Reading an Antibody Interface on LSm6, One Replacement at a Time

The target is LSm6, a small Sm-like protein that belongs to the ring-shaped Lsm complex associated with U6 snRNA. The binder is an antibody variable fragment, made of one heavy-chain and one light-chain domain. The structures and the binding effects below are all computed from models, not measured, so read every effect as a prediction.

Target, LSm6: MSRKEALSQFINQIHGRPVAVKLNNGVDYRGVLACLDGYMNICLEQTEEYVNGQLKNKYGDAFIRGNNVLYISTQKRRV

Starting design, heavy-chain then light-chain: VH: QVQLVQSGAEVKKPGSSVKVSCKASGYPIKERFAHWVRQAPGQGLEWIGYILARAGFTEYNQKFKDKATITADESTNTAYMELSSLRSEDTAVYYCARLGTYGGYWGQGTLVTVSS VL: DIQMTQSPSTLSASVGDRVTITCSASSSLGNIHWYQQKPGKAPKLLIYTTSNLASGVPARFSGSGSGTEFTLTISSLQPDDFATYYCHQNLFIPFTFGQGTKVEVK

Modelled complex:
């Protein structure tokens, strides 16, 4: 399975759900996953920016360049 | 309340260009993706592209990347789409839209007619 | 690009009929949306995220499906429901729409 196929399957499962997107520079964006393009760029909604664990900004929509993404994870687990 | 109001209909000659405006009210346009969609007469809907003005970023459907240029002006809360080198095949209604996970808001559409 | 194919392209129906429109995606999707469009008007959102009714949409409309197959159902067709319906995916760029299904008077 290619990296693109694996990412697409993961994104498909979490579309419209809260995620955390960690960037290579250490910044962490949290929001609702909205879209993905062919370059693995990511659209978020209801976006919050965290630096060193601290909330720094809130945005509406956000665009994150795929080249800057270290990983994408789910934001919450059920208890 | 969210509203998108577009500029009026245009009649253009082949080879010319047109710039369609989309004024947003009820939210700062820079905070949301602004999309453009076209509908040729009697046809379905085609996504053209979007802008996120806060990030200075645009993305286009490959089909339209050499035809359309999408911009925004935060000071007037307005998005724009310019169509270049117009041909008769560019005759369509052009919509601006805010397309989100939980809803969609559409402008009223702008008919662009390209004829000799 | 994700191709969205609707079936049927045209549907003749009478008031009171149960109407079902299908939308097939060329690749698996998490969710899709449904729009209604009447002549001379912008599309109107009916169903978002596969099965959720948009604000002000009557309960006779419902959506379901997953993966590559999705449906829009009108449980009892009303005169206001004669229109063209589009499915739409907004997960993968470029965003795409189905070709449309025109529901017309029998």
């Amino acid at each position: 399975m290619s990296r693109k196929e694996a990412l697409s399957q993961f994104i498909n499962q979490i579309h419209g759900r809260p995620v955390a997107v960690k960037l290579n520079n250490g910044v962490d964006y949290r929001g609702v996953l909205a879209c993905l393009d062919g370059y693995m760029n990511i659209c978020l909604e209801q976006t919050e920016e965290y630096v060193n664990g601290q909330l720094k900004n809130k945005y509406g929509d956000a665009f994150i360049r795929g080249n800057n993404v270290l990983y994408i994870s789910t934001q919450k687990r059920r208890v | 309340q969210v509203q998108l109001v577009q500029s009026g209909a245009e009649v253009k000659k082949p080879g010319s260009s047109v710039k369609v405006s989309c004024k947003a009210s009820g939210y700062p346009i820079k905070e949301r993706f602004a999309h453009w969609v076209r509908q040729a007469p009697g046809q379905g809907l085609e996504w053209i592209g979007y802008i996120l003005a806060r990030a200075g970023f645009t993305e286009y459907n490959q089909k339209f990347k050499d035809k359309a240029t999408i911009t925004a002006d935060e000071s007037t809360n307005t998005a724009y789409m310019e169509l270049s080198s117009l041909r008769s095949e560019d005759t369509a209604v052009y919509y601006c839209a805010r397309l989100g996970t939980y809803g969609g808001y559409w402008g009223q559409g702008t008919l662009v007619t390209v004829s000799s | 690009d994700i191709q969205m194919t609707q079936s049927p392209s045209t549907l003749s129906a009478s008031v009171g009929d149960r109407v079902t429109i299908t939308c097939s995606a060329s690749s698996s999707l998490g969710n899709i949306h449904w729009y209604q469009q009447k002549p001379g008007k912008a599309p109107k959102l009916l169903i978002y995220t596969t099965s959720n009714l948009a604000s002000g949409v009557p309960a006779r409309f419902s959506g379901s499906g997953s993966g590559t197959e999705f449906t829009l159902t009108i449980s009892s067709l009303q005169p206001d429901d004669f229109a063209t319906y589009y499915c739409h995916q907004n997960l993968f760029i470029p965003f795409t729409f189905g070709q449309g299904t025109k529901v017309e008077v029998k």

Residues are numbered sequentially along each chain, not by an antibody scheme. The starting design sits across several strands of LSm6, touching the end of a helix and the loop residue H15 at one edge. The heavy-chain covers target residues Y59 to F63, along with D37, C43 and E45. Its E31 and F33 hydrogen-bond to D61 through their backbones, R32 forms a salt bridge with D61, and L52 and F57 reach F63. The light-chain covers I11, N12, H15 and the strand from C35 to D37. There, the backbones of L91 and I93 pair with the backbone of target L36, while F92 and F95 add aromatic surface.

This design is the first current lead. Each mutant is built on the current lead and compared with it, and a replacement is carried forward only if the mutant takes over as lead.

1. The first mutant carries light-chain F95->L. In the current lead, F95 lies in CDR-L3 with its ring against target C35. The replacement is predicted to be deleterious, so the current lead stays. In the model, L95 keeps no lasting contact with the target. A likely reason is size: leucine is smaller than phenylalanine and has no aromatic ring to cover C35.

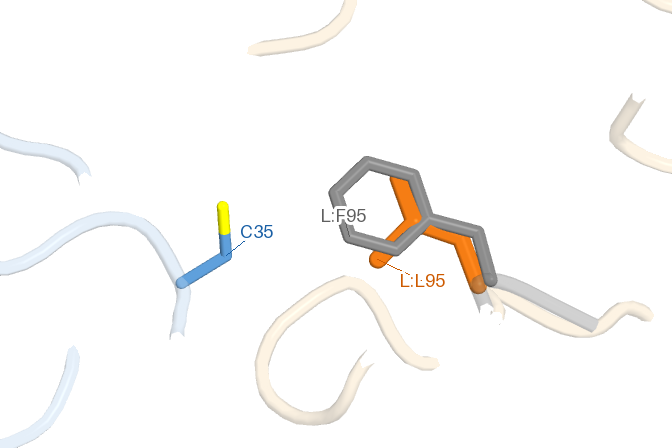
Light-chain F95->L beside target C35, with the old side chain in gray, the new one in orange and the target's residues in blue. In every panel, a dashed line is a polar contact in that particular model; a bond that most other predictions lack is treated as absent in the text.

2. Next comes heavy-chain F33->M, in CDR-H1. F33 rests against target C43, D61 and A62, and its backbone hydrogen-bonds to D61. Predicted affinity is essentially unchanged, and F33 remains in the lead. M33 still covers C43 and D61 and keeps the backbone bond, though it loses A62. Nearby, heavy-chain R54 no longer bonds to the backbone of D61. Methionine is also large and hydrophobic, which probably lets it stand in for the ring.

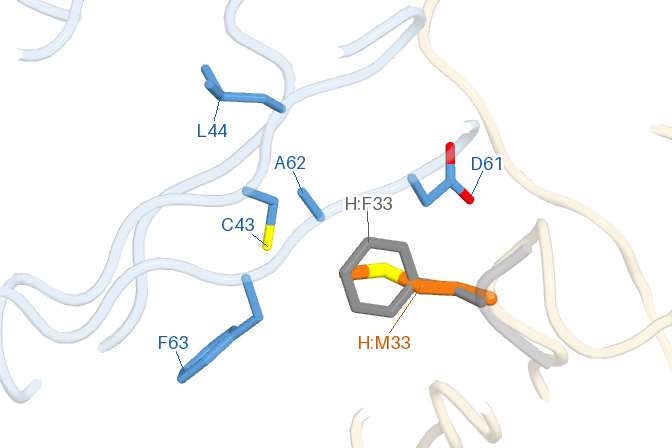
Heavy-chain F33->M, shown with target C43, L44, D61, A62 and F63.

3. The third mutant has light-chain L91->P. L91 sits in CDR-L3, where its side chain meets target I11 and H15 and its backbone pairs with that of L36. This replacement is predicted to be neutral, and the lead does not change. P91 touches H15 and C35 instead, and the backbone bond to L36 survives. Light-chain N90 gains a hydrogen bond to H15, while heavy-chain E31 loses its bond to the backbone of G60. The surviving backbone bond may be what matters most here.

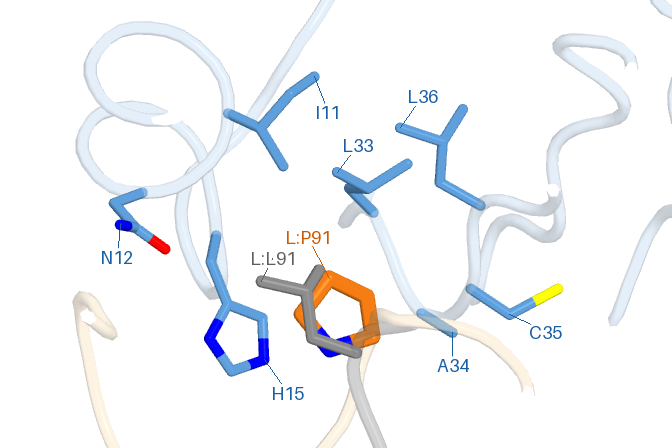
Light-chain L91->P among target residues I11, N12, H15, L33, A34, C35 and L36.

4. Heavy-chain R54->S shortens a long, positively charged side chain in CDR-H2. R54 lies along target Y59 and hydrogen-bonds to the backbone of D61. Predicted affinity is again about the same, and R54 stays in the lead. S54 has only a slight contact with D61, and the bond from heavy-chain E31 to the backbone of G60 is lost as well. The contacts alone don't explain why losing so much costs so little.

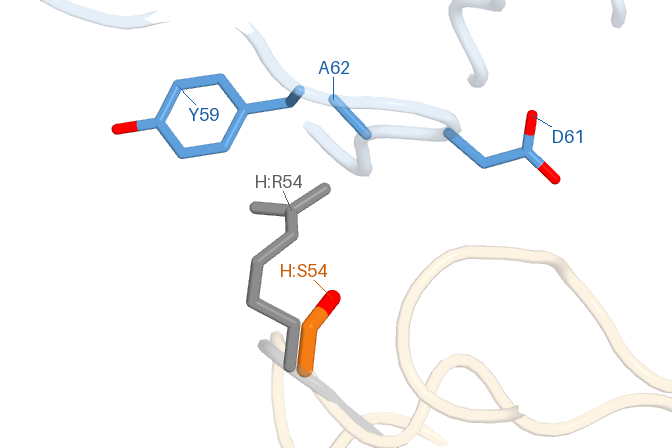
Heavy-chain R54->S near target Y59, D61 and A62.

5. Heavy-chain T101->V is in CDR-H3. T101 hydrogen-bonds to target E45 twice over, once through its backbone and once through its side chain. Predicted affinity is higher with valine, and this mutant becomes the current lead. V101 gives up the side-chain bond but keeps the backbone one, and it now rests against G16, A34 and E45. The likely gain is hydrophobic: valine has no polar group to satisfy and suits a surface that includes A34.

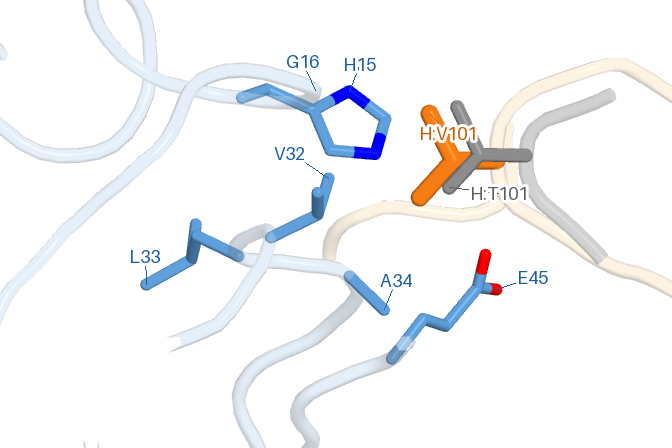
Heavy-chain T101->V against target H15, G16, V32, L33, A34 and E45.

6. Light-chain L91 is tested again, now as L91->N. In the new lead, L91 touches target I11, N12 and H15, and its backbone still pairs with L36. The asparagine is predicted to be neutral, so L91 is kept. N91 holds on to H15 and the backbone bond but loses I11 and N12. Elsewhere, heavy-chain V101 reaches V32, and light-chain N31 bonds to the backbone of H15. These new contacts may offset the lost hydrophobic cover.

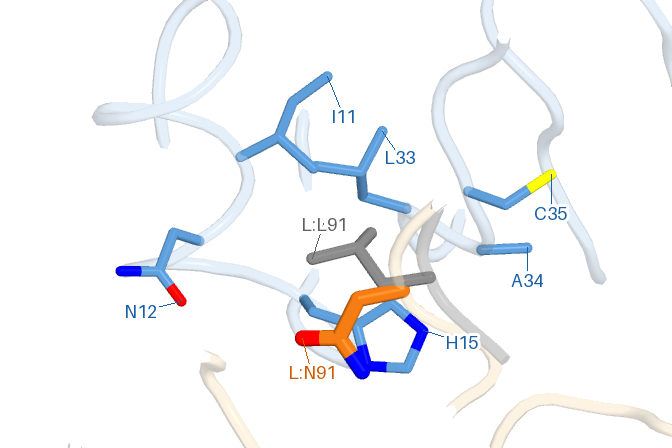
Light-chain L91->N, with target I11, N12, H15, L33, A34 and C35.

7. Heavy-chain Y102->D swaps a large aromatic side chain for a short, negatively charged one. Y102 is in CDR-H3, beside V101, and its side chain hydrogen-bonds to the backbone of target G16. The replacement is predicted to be strongly deleterious, and the current lead stands. D102 makes no lasting contact with the target. Aspartate is probably too short to take over the tyrosine's role.

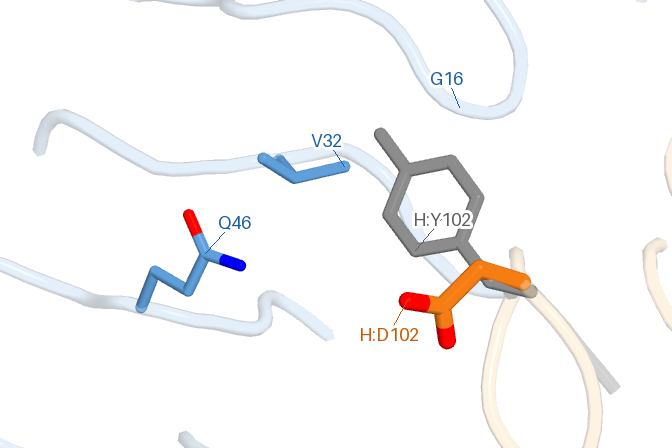
Heavy-chain Y102->D near target G16, V32 and Q46.

8. Light-chain I93->G removes a whole side chain from CDR-L3. I93 covers target C35, L36 and D37, and its backbone pairs with that of L36. Predicted affinity barely moves, and I93 remains in the lead. G93 loses all the side-chain contact but keeps the backbone pairing. Heavy-chain L52 gains contact with F63, and light-chain F92 with S8. The inference is that the backbone does much of the work at this position.

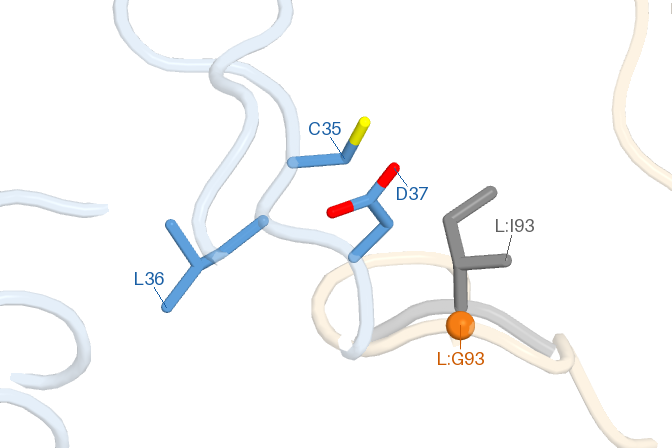
Light-chain I93->G beside target C35, L36 and D37.

9. Heavy-chain F57->V trims a ring in CDR-H2 to a small branched side chain. F57 lies against target F63. Predicted affinity is higher, and this mutant becomes the current lead, now carrying both V101 and V57. V57 touches the same residue, F63, so the list of contacts doesn't show where the gain comes from. One possibility is that a compact side chain fits this spot with less crowding.

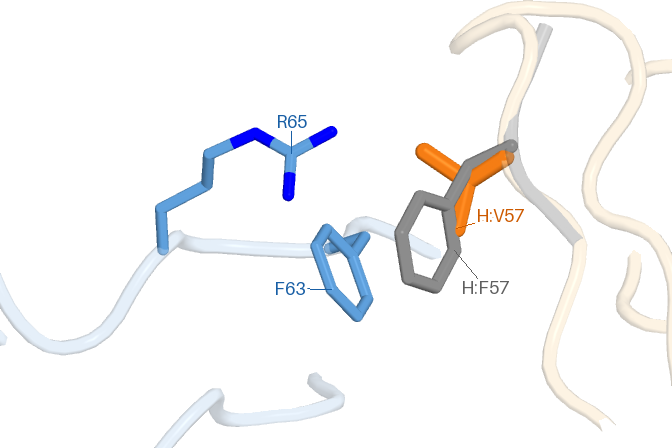
Heavy-chain F57->V facing target F63 and R65.

10. This mutant makes two replacements together: heavy-chain V101->T, which restores the original threonine, and light-chain L29->I in CDR-L1. V101 covers target G16, V32, A34 and E45 and keeps its backbone bond to E45, while L29 only grazes N12. The pair is predicted to be deleterious, and neither is carried forward. T101 regains a side-chain bond to E45 but loses the backbone bond and the hydrophobic cover. I29 makes the same faint contact as before. The result agrees with the earlier gain from valine at 101, although the share owed to I29 can't be separated.

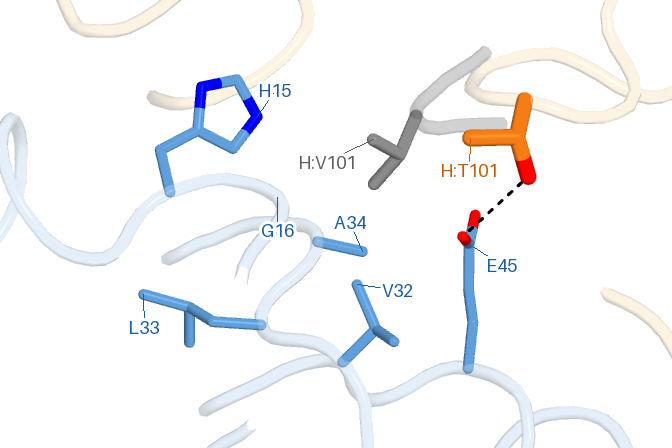
Heavy-chain V101->T, with target H15, G16, V32, L33, A34 and E45.

11. Two more replacements arrive together: heavy-chain R32->Y in CDR-H1 and light-chain N31->F in CDR-L1. R32 forms a salt bridge with target D61, and N31 has only a glancing contact with H15. Predicted affinity is higher, and both replacements enter the current lead. Y32 gives up the salt bridge and lies against G60 and D61, while F31 covers H15 and G16. Heavy-chain V101 now reaches H15 and Y102 rests on G16, though light-chain G30 and F92 each lose a contact with N12. Added aromatic surface is a plausible reason, but the two were never tested apart, so neither can be credited alone.

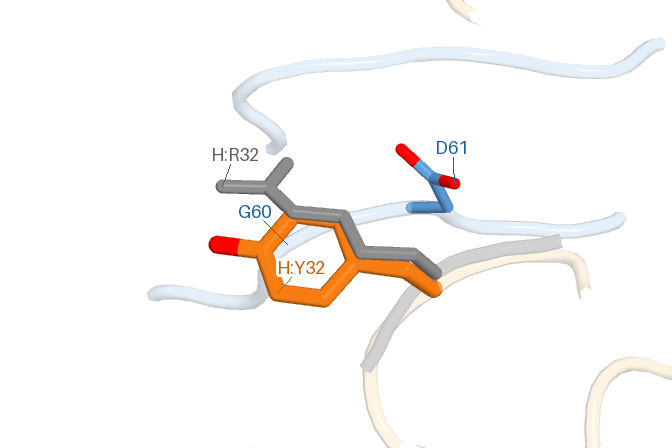
Heavy-chain R32->Y next to target G60 and D61.

12. Heavy-chain G100->R puts a long, positively charged side chain into CDR-H3, where G100 has only a faint contact with target E45. The replacement is predicted to be neutral, and glycine stays. R100 does form salt bridges with both E45 and D61, yet these bring no predicted gain. The contacts don't say what cancels them.

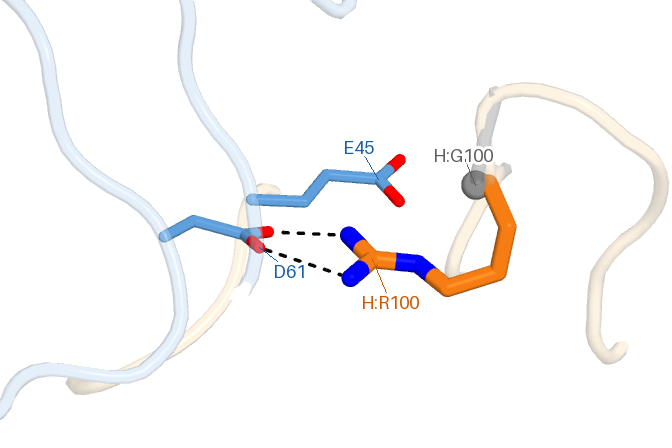
Heavy-chain G100->R reaching towards target E45 and D61.

13. Heavy-chain position 57 returns with V57->Y. V57 lies against target F63. Predicted affinity is lower, and valine is kept. Y57 still touches F63, but heavy-chain E59 loses its contact with D37. Tyrosine is much bulkier than valine, which may be the problem.

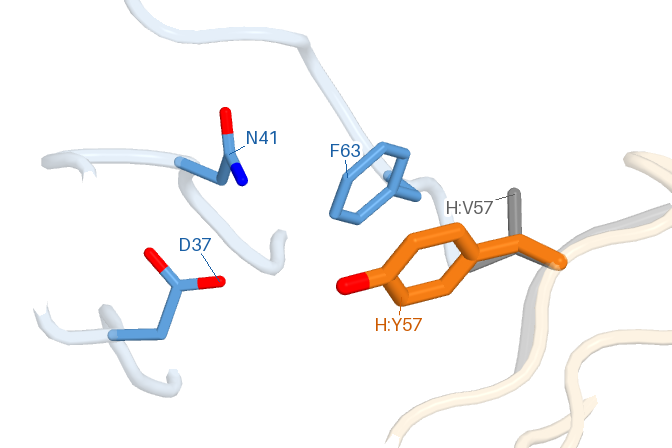
Heavy-chain V57->Y near target D37, N41 and F63.

14. Heavy-chain V57->F puts back the original phenylalanine, now in the presence of Y32 and the light-chain F31. The contact under test is again the one with target F63. The replacement is predicted to be deleterious, and the lead is unchanged. F57 meets F63 just as valine does, so contact alone doesn't separate them. The result matches the earlier gain from removing this ring.

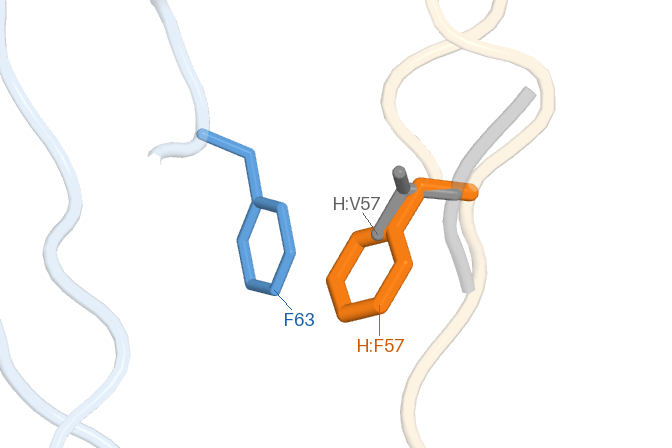
Heavy-chain V57->F against target F63.

15. Heavy-chain V57->L tries a side chain that is hydrophobic like valine but one carbon longer, at the same contact with target F63. It too lowers predicted affinity, and V57 stays. L57 keeps the contact with F63. Since tyrosine, phenylalanine and leucine are all larger than valine, size is the simplest common explanation.

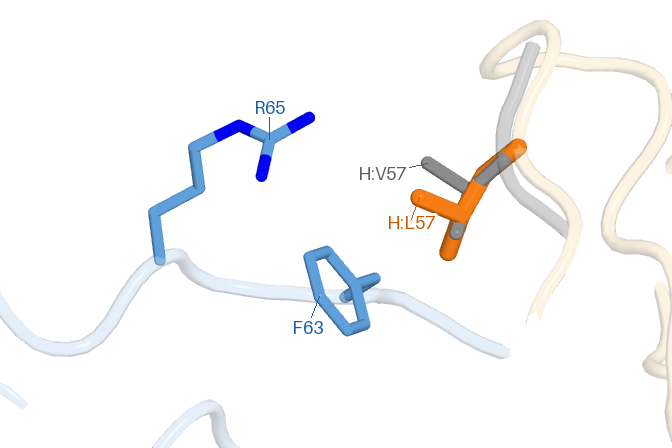
Heavy-chain V57->L beside target F63 and R65.

16. Light-chain L91->S places a small polar side chain where L91 covers target I11 and H15 and pairs through its backbone with L36. The mutant is predicted to bind less well, and leucine remains. S91 keeps the backbone pairing and adds a hydrogen bond to H15, and light-chain F92 moves onto I11 and H15. Across the interface, heavy-chain Y102 loses its contacts with G16, and V101 loses H15. Those losses may contribute, but asparagine at 91 was also polar and came out neutral in an earlier lead, so polarity alone is not the answer.

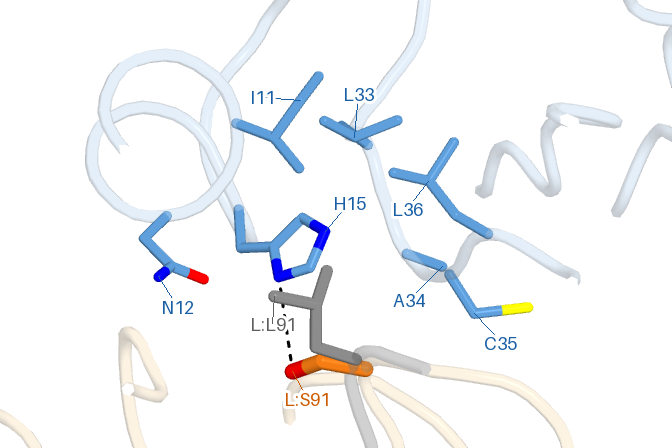
Light-chain L91->S among target I11, N12, H15, L33, A34, C35 and L36.

17. Heavy-chain L99->F and light-chain G30->N are made together. L99 has a marginal contact with target E45, and G30 a marginal one with N12. Together they are predicted to be neutral, and neither is adopted. F99 changes little, while N30 rests on N12 and hydrogen-bonds to it through its backbone. Meanwhile, heavy-chain V101 loses H15 and Y102 loses its surface contact with G16, which may balance the gain.

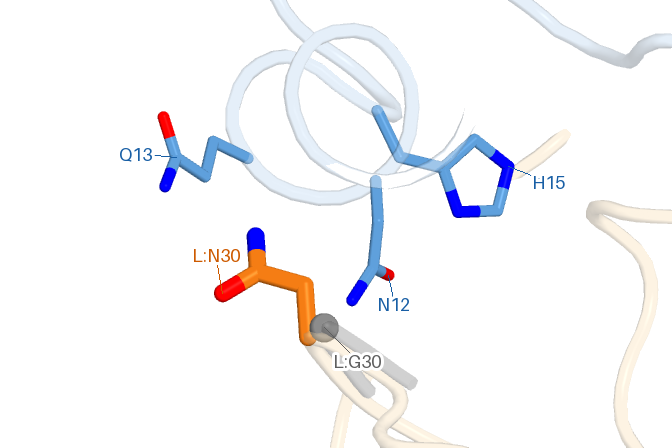
Light-chain G30->N near target N12, Q13 and H15.

The best design overall is therefore the eleventh mutant. It differs from the starting design by heavy-chain R32->Y, F57->V and T101->V and light-chain N31->F, and its predicted affinity is much higher than the start's.

Final design, heavy-chain then light-chain: VH: QVQLVQSGAEVKKPGSSVKVSCKASGYPIKEYFAHWVRQAPGQGLEWIGYILARAGVTEYNQKFKDKATITADESTNTAYMELSSLRSEDTAVYYCARLGVYGGYWGQGTLVTVSS VL: DIQMTQSPSTLSASVGDRVTITCSASSSLGFIHWYQQKPGKAPKLLIYTTSNLASGVPARFSGSGSGTEFTLTISSLQPDDFATYYCHQNLFIPFTFGQGTKVEVK

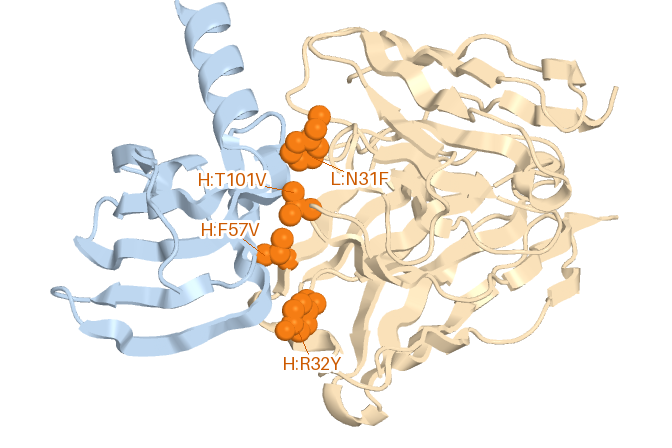
The whole final complex, with the target in pale blue, the binder in pale orange and the side chains that differ from the start as orange spheres.

What does LSm6 want from this binder? Around target G16, A34 and E45, the predictions favor a hydrophobic valine at heavy-chain 101 over threonine, and a tyrosine at 102 that can reach G16. A short, charged aspartate at 102 is the change to avoid most. Against target F63, they favor a compact valine at heavy-chain 57, with leucine, phenylalanine and tyrosine all predicted to be worse. Against C35, light-chain 95 should keep its phenylalanine rather than leucine.

Aromatic residues at heavy-chain 32, over G60 and D61, and light-chain 31, over H15 and G16, are favored as a pair, with their separate shares unknown. Along target L36, the backbone pairing of light-chain 91 and 93 looks central. Position 93 tolerates glycine, and position 91 tolerates proline or asparagine, but serine at 91 is predicted to be worse.

Finally, more polar contacts don't guarantee a gain. Arginine at heavy-chain 100 adds salt bridges without predicted benefit, and serine at heavy-chain 54 loses a hydrogen bond without predicted cost. On this surface, the predictions reward side chains of the right size and hydrophobic character more reliably than extra charge.